# Substitutions in a minibinder against an archaeal DUF192 protein

The target was a DUF192 domain-containing protein from Archaea: MALNNFTYTDERNKKRAIKVKRVSVFSTGLMFKRNSSPLLFDMGEYRTFSIHSLFCPRFKALWLDTEKKVVKIIDVKPWKLNLRGEGRYLLEIPLK

The starting binder had 89 residues: ALIFFDDGNKEKNKRILIIILRDGIKRYKKILKKAKDDEKVKKAARRLLFMAERALEAVENNNFEDDDYFDGDDDDLDLILRYLEEEDA

Computed backbone of the complex, before any changes:
Amino acid sequence: MALNNFTYTDERNKKRAIKVKRVSVFSTGLMFKRNSSPLLFDMGEYRTFSIHSLFCPRFKALWLDTEKKVVKIIDVKPWKLNLRGEGRYLLEIPLK
Amino acid sequence: ALIFFDDGNKEKNKRILIIILRDGIKRYKKILKKAKDDEKVKKAARRLLFMAERALEAVENNNFEDDDYFDGDDDDLDLILRYLEEEDA
């Protein structure tokens, strides 16, 4: 539950640092949460997967490859059912 | 958000979505019963309930790609979550 420093390479090839809460891939993530810290999911390997935004505030979703480089970004609106991407890591950053 | 792996069982993923949607609908209906005097909370809960029921219908009909049905206000979710936090205090 403690925040961890996480460094990644953004879509413009710049290094970024962010404090995240590491969560299980089985976590409900941002569902039913206010004022959450950014969440980091580690799939353990590069995989294709989908997310939803049911019961979530708006958030920015970043799919990251094994080298922690962004491969996909979505500004996620609430009530989305199937947002597909691939990566090893998923970073969810609440907007607002 | 829950993570659904593409190499997983699609019917299992659908059932999980239905379960969480039904749970959320139940929560919003409970708020409508308990928030008698707070019309702002009731109005927000009604809008969120409408969206959740539409999402459930979409999932039941295997319609996972159409997202134009949401037109809700982010303030509704924040208000409801704040209400729930005060209830649990």

At the site, a short binder strand paired with the target strand around Ser50, beside the target's hydrophobic Phe41, Met43 and Phe49. The binder's three helices covered target loops bearing Phe32, Arg34, His52, Leu54, Phe55 and Trp79. All structures and outcomes came from comparing predicted interfaces, not from measurement.

## Design 1: p.Asp6Ala

Binder loop residue Asp6 formed a salt bridge with target Arg84 and hydrogen bonds with target Thr48 and Ser50. There was reason to expect that alanine made binding neither stronger nor weaker. Ala6 only grazed target Phe49, suggesting that those polar contacts were dispensable. The starting binder remained the running best.

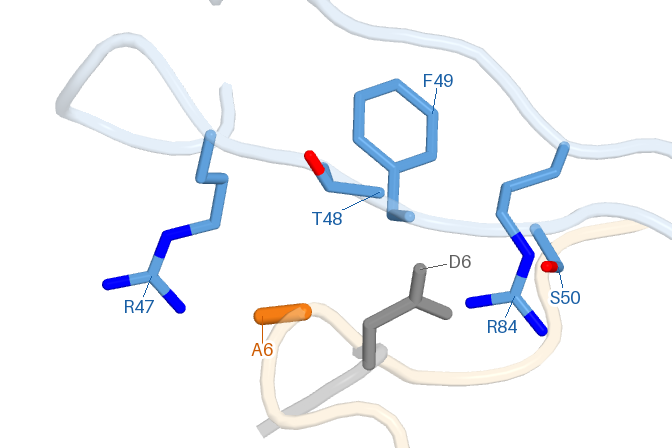
p.Asp6Ala, with the old side chain gray, the new one orange, and target residues including Thr48, Ser50 and Arg84 blue. These views use one predicted model apiece and draw its polar contacts as dashes; the description keeps to bonds found in a majority of the models.

## Design 2: p.Ala1Phe, p.Leu2Phe, p.Met51His, p.Val59Thr

The binder's N-terminal Ala1 and Leu2 touched target Thr28 and His52, while its helix 2 residues Met51 and Val59 met target Trp79 and Leu81, respectively. With these substitutions, the predicted complex was far weaker. Phe1 reached target Phe41, Ile51, Leu90 and Glu92, while Thr59 scarcely met target Leu81. Terminal crowding was one possible cause.

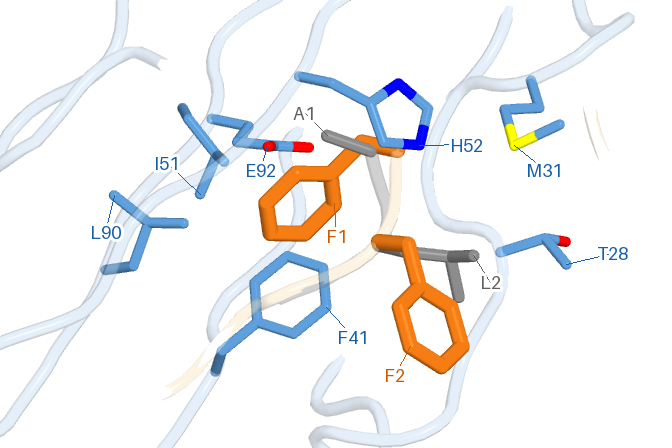
p.Ala1Phe and p.Leu2Phe with target Thr28, Phe41 and His52.

## Design 3: p.Ala1Trp

Binder Ala1 shared a backbone hydrogen bond with target Thr28 and rested against target His52. The tryptophan variant was predicted to bind far worse. Trp1 touched target Ser27, Thr28, Gly29, Met31 and Phe41, but binder Phe5 lost target Phe49. Accommodating the large ring may have disturbed the adjoining strand.

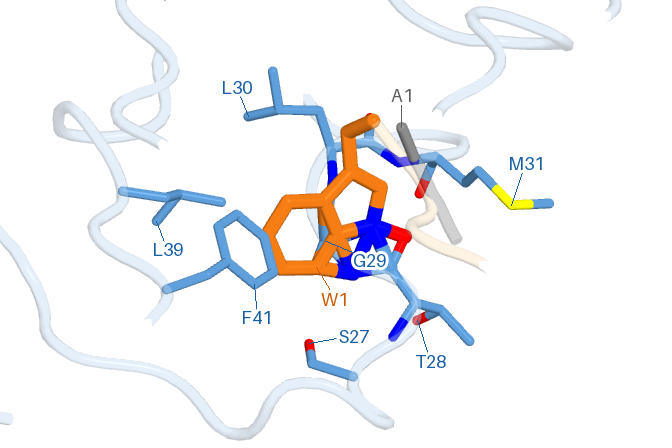
p.Ala1Trp with target Thr28, Met31 and Phe41.

## Design 4: p.Phe5Met

In the binder strand, Phe5 lay against target Met43, Arg47 and Phe49. Modelled in complex, the methionine variant seemed no different as a binder. Met5 made a backbone hydrogen bond with target Ser50, while binder Asp6 lost its own with target Thr48. The strand apparently found an equally acceptable pairing.

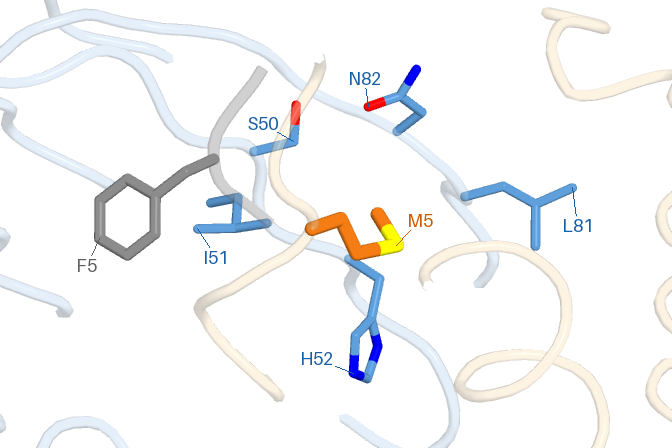
p.Phe5Met with target Ser50 and His52, the old binder laid onto the new pose.

## Design 5: p.Glu85Ile

Glu85, in binder helix 3, formed a salt bridge with target Arg34. Isoleucine was expected to leave binding about the same. Ile85 leaned against that arginine, so nonpolar contact may have replaced a charge pair of little net value.

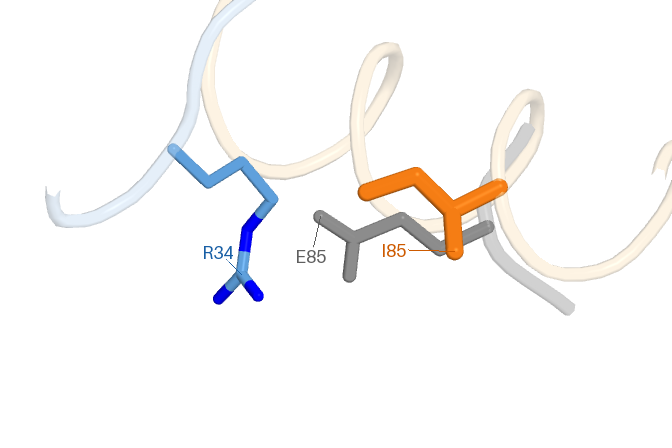
p.Glu85Ile with target Arg34.

## Design 6: p.Leu77Lys

Leu77, also in binder helix 3, touched target Phe55, Cys56 and Pro57. When lysine was introduced, the predicted complex was tighter. Lys77 hydrogen-bonded to the backbone of target Cys56 and lay against target Trp79. Its long hydrocarbon stem and charged tip plausibly suited a patch offering both an aromatic ring and a backbone oxygen. This design became the running best.

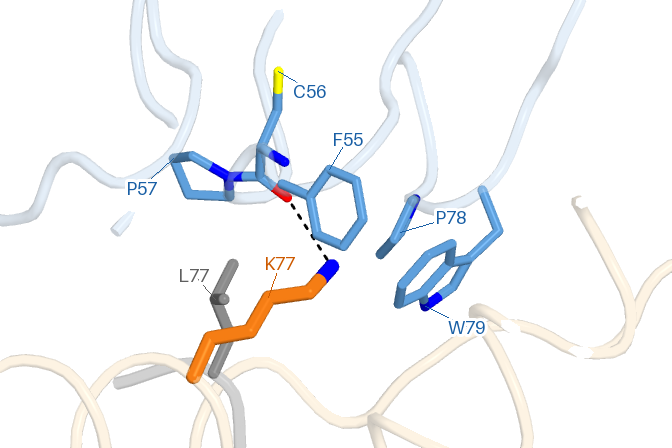
p.Leu77Lys with target Phe55, Cys56 and Trp79.

## Design 7: p.Leu2Tyr, p.Arg27Pro, p.Asp78Pro, p.Leu81Val

Binder Leu2 touched target Thr28 and His52, and Arg27 in helix 1 met target Phe32. In helix 3, Asp78 paired with target Arg34, and Leu81 covered target Phe32 through Arg34. The variant was predicted to bind far worse. Tyr2 touched target His52, but the other new residues made no lasting contact. Proline lacks a backbone amide hydrogen and may have disrupted both helices, although its effect was not isolated.

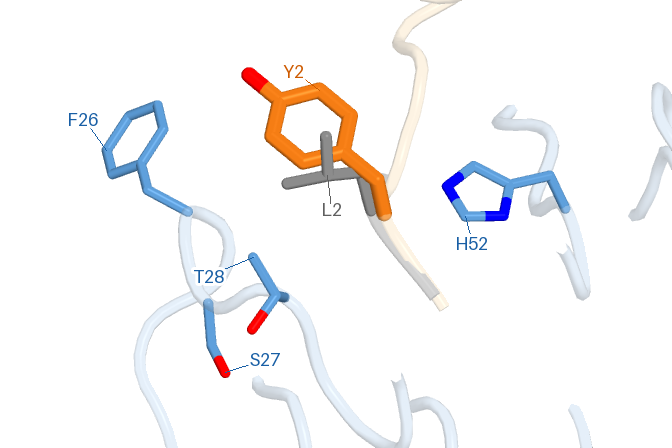
p.Leu2Tyr with target Thr28 and His52.

## Design 8: p.Ala1Ser, p.Leu2Lys, p.Asn13Lys, p.Asp23Asn

Binder Ala1 and Leu2 sat against target Thr28 and His52. In helix 1, Asn13 had no stable target partner and Asp23 grazed target Phe32. The modelled variant seemed to bind about as well as the running best. Ser1 hydrogen-bonded to target Glu92, and Lys13 to target Ser50 and Asn82, but binder Lys77 lost target Cys56 and Trp79. Gains and losses may have cancelled.

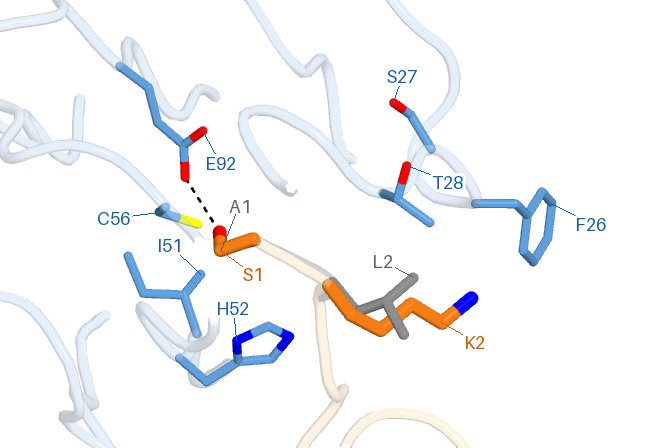
p.Ala1Ser and p.Leu2Lys with target Thr28, His52 and Glu92.

## Design 9: p.Gly24Tyr

Gly24, in binder helix 1, lay just within reach of target Phe32 and Phe55. There was reason to expect that tyrosine made binding weaker. Tyr24 contacted both rings, but binder Arg27 lost target Phe32 and binder Asp6 lost target Thr48. Added bulk in this close approach probably displaced other parts of the interface.

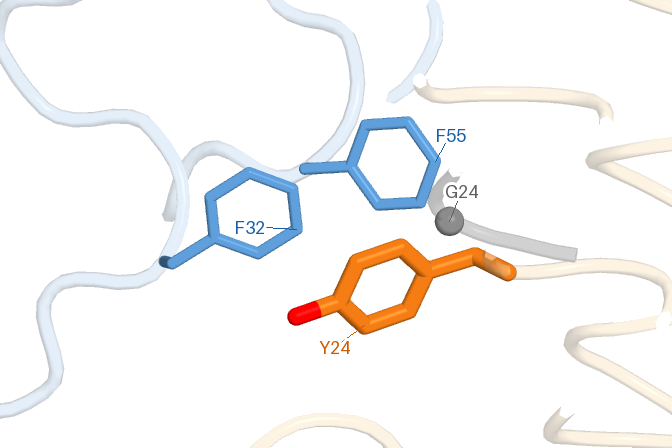
p.Gly24Tyr with target Phe32 and Phe55.

## Design 10: p.Ala55Lys

Ala55, in binder helix 2, brushed target Leu54 and Trp79. With lysine introduced, the predicted complex was about as tight as before. Lys55 hydrogen-bonded to the backbone of target Trp79 and touched target Leu81. The cost of ordering and partly burying a flexible, charged side chain may have offset these contacts.

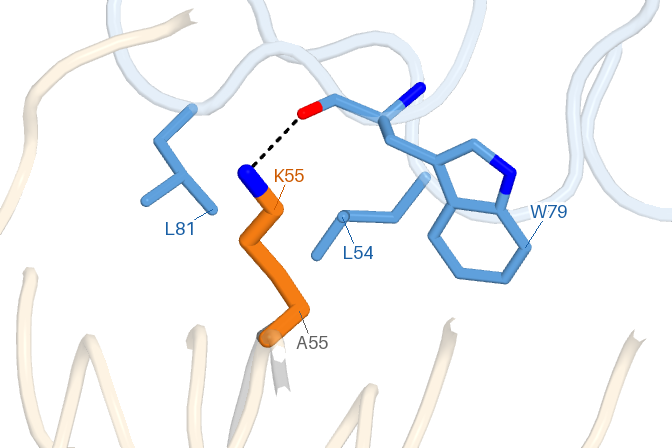
p.Ala55Lys with target Leu54, Trp79 and Leu81.

## Design 11: p.Arg27Tyr

Arg27, in binder helix 1, rested on target Phe32. The tyrosine variant was predicted to bind about equally well. Tyr27 kept the same partner, presumably because either side chain could offer a flat surface to the ring.

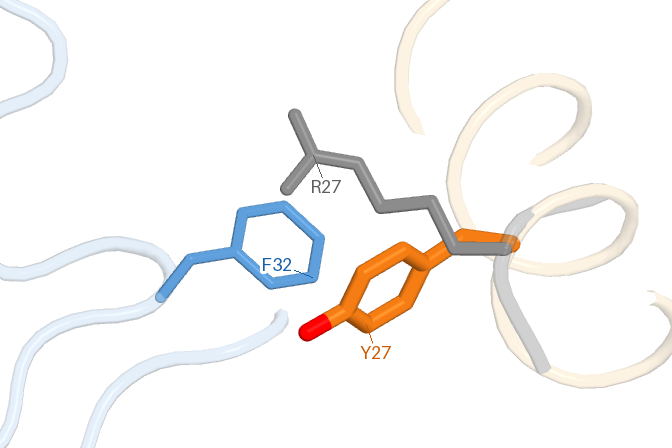
p.Arg27Tyr with target Phe32.

## Design 12: p.Leu2Ser

Binder Leu2 touched target Thr28, and its backbone hydrogen-bonded to target His52. Modelled in complex, the serine variant seemed a stronger binder. Ser2 kept that bond and added another to the same histidine through its hydroxyl. Either the new bond or the reduced bulk could have helped. The substitution joined p.Leu77Lys in the running best.

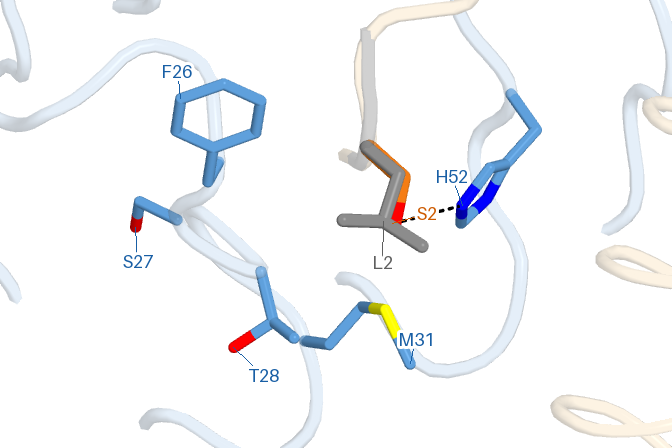
p.Leu2Ser with target Thr28 and His52.

## Design 13: p.Ala1Ser, p.Leu17Tyr, p.Asp66Ser, p.Glu85Ala

Binder Ala1 bonded to the backbone of target Thr28, and Leu17 in helix 1 touched target His52. Binder loop residue Asp66 grazed target Lys80, while binder Glu85 paired with target Arg34. There was reason to expect that these substitutions together made binding stronger.

Ser1 hydrogen-bonded to target His52 and Glu92, the Ser66 backbone bonded to target Lys80, and Ala85 lost contact. Tyr17 spread across target His52, Leu54, Leu81 and Asn82, hydrogen-bonding to the asparagine's backbone and side chain. A ring with a polar tip plausibly suited that mixed surface, but no substitution could be credited alone. All were carried into the running best.

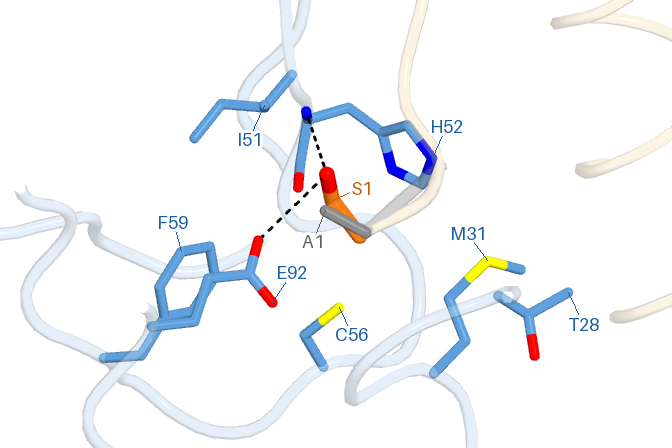
p.Ala1Ser with target Ile51, His52 and Glu92.

## Design 14: p.Ser2Gly

Binder Ser2 held target His52 through both backbone and side chain. When glycine was introduced, the predicted binding was essentially unchanged. Gly2 made only glancing contacts, and binder Ser1 moved toward target Gly29 and Leu30. Serine's earlier advantage therefore probably owed more to its small size than to its hydroxyl. The running best kept Ser2.

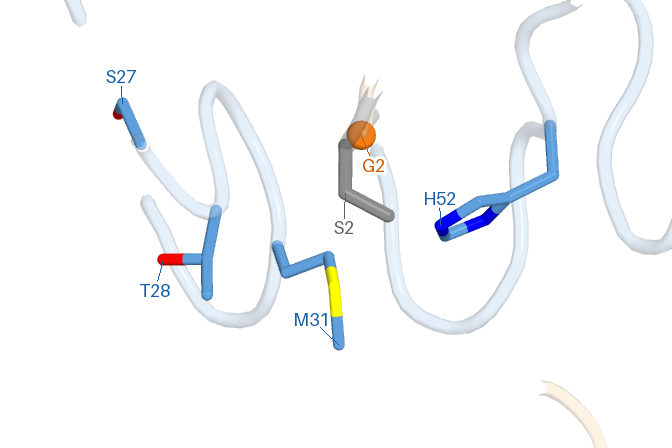
p.Ser2Gly with target Ser27, Thr28 and His52.

## Design 15: p.Ser1Gln, p.Ile3Thr, p.Leu21Lys, p.Ser66Asn

Binder Ser1 engaged target Ile51, His52 and Glu92, and binder Ser66 bonded to target Lys80. Ile3 in the binder strand met target Phe41, Met43 and Phe49, while Leu21 in helix 1 met target Leu54 and Phe55. The variant was predicted to bind far worse. Its placement was too uncertain for new contacts to be assigned. Putting polar groups against two hydrophobic patches was a plausible cause.

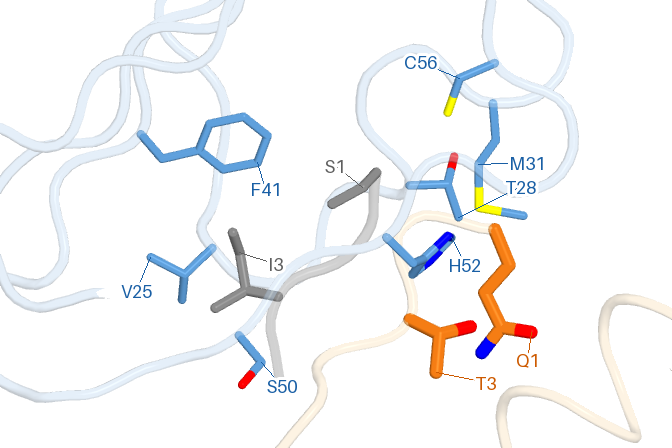
p.Ser1Gln and p.Ile3Thr with target Phe41 and His52, the variant laid onto the earlier design's pose.

## Design 16: p.Ser1Phe, p.Arg27Gln, p.Leu48Phe, p.Arg82Gln

Binder Ser1 adjoined target Ile51, His52 and Glu92. On the binder helices, Arg27 touched target Phe32, Leu48 grazed target Trp79, and Arg82 lay beside the similarly charged target Arg34. The modelled variant seemed a far weaker binder. Phe48 reached target Trp79, but the binder shifted: Phe1 made only faint contacts, Gln27 disengaged, Ser2 lost its bonds to target His52, and Ile3 lost target Phe41. Bulk at position 1 was again a suspect.

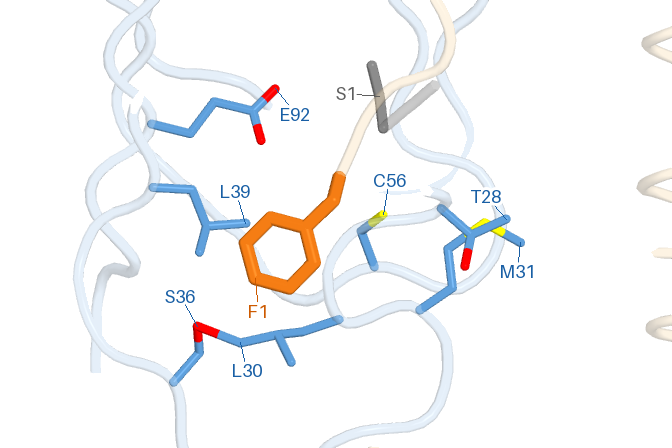
p.Ser1Phe with target Thr28, Met31 and Glu92.

## Design 17: p.Asn13Leu

Asn13, in binder helix 1, had no persistent contact with the target. There was reason to expect that leucine made binding far weaker. Leu13 also lacked a partner, although binder Tyr17 and Phe64 each lost an interaction with target Asn82. The contacts did not explain so large an effect.

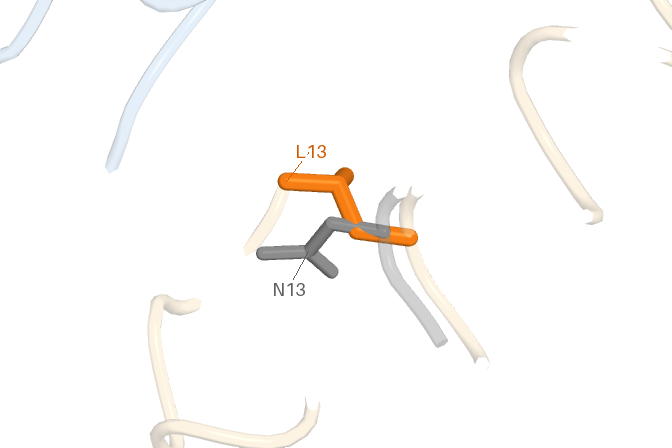
p.Asn13Leu, with no target residue close enough to be drawn.

## Design 18: p.Glu65Asp

Binder loop residue Glu65 had no regular target partner. With aspartate introduced, the predicted complex was about equally tight. Asp65 also stayed free of the target, so shortening the side chain while keeping its charge probably changed little.

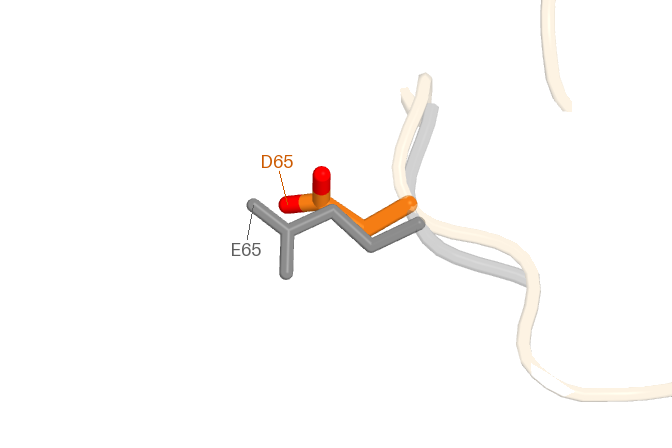
p.Glu65Asp, with no target residue near enough to appear.

## The resulting binder

Design 13 was the best overall, with far stronger predicted binding than the start. It carried p.Ala1Ser, p.Leu2Ser, p.Leu17Tyr, p.Asp66Ser, p.Leu77Lys and p.Glu85Ala.

Its sequence was: SSIFFDDGNKEKNKRIYIIILRDGIKRYKKILKKAKDDEKVKKAARRLLFMAERALEAVENNNFESDDYFDGDDDDKDLILRYLAEEDA

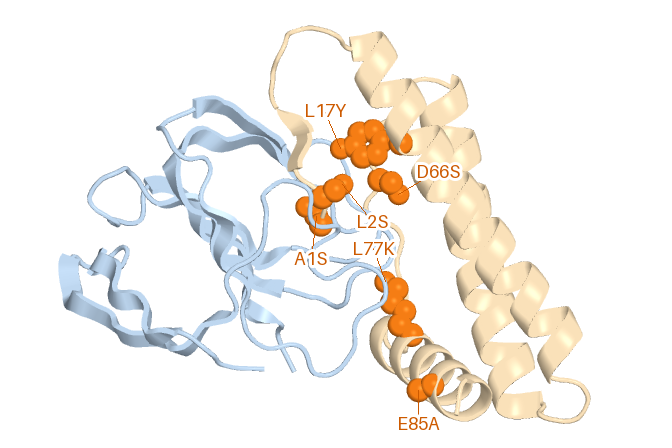
The final complex, with the target pale blue, the binder pale orange, and side chains that differ from the start as orange spheres.

## What this target wants from a binder

The predictions favored a hydrophobic foundation: binder Ile3 and Phe5 against target Met43 and Phe49, binder Ile20 and Leu21 against target Leu54 and Phe55, and binder Leu81 over target Phe32 through Arg34. Around it, they favored small residues at binder positions 1 and 2, near target His52, and lysine at position 77, between target Cys56 and Trp79. Binder Tyr17, reaching target Asn82, was supported only as part of a group.

The salt bridges from binder positions 6 and 85 appeared optional, and extra contacts alone did not ensure better predicted binding. The predictions argued against bulky residues at binder positions 1 and 24 and leucine at position 13. Less directly, since these came with other substitutions, they also disfavored prolines in the contacting helices and polar side chains at positions 3 and 21.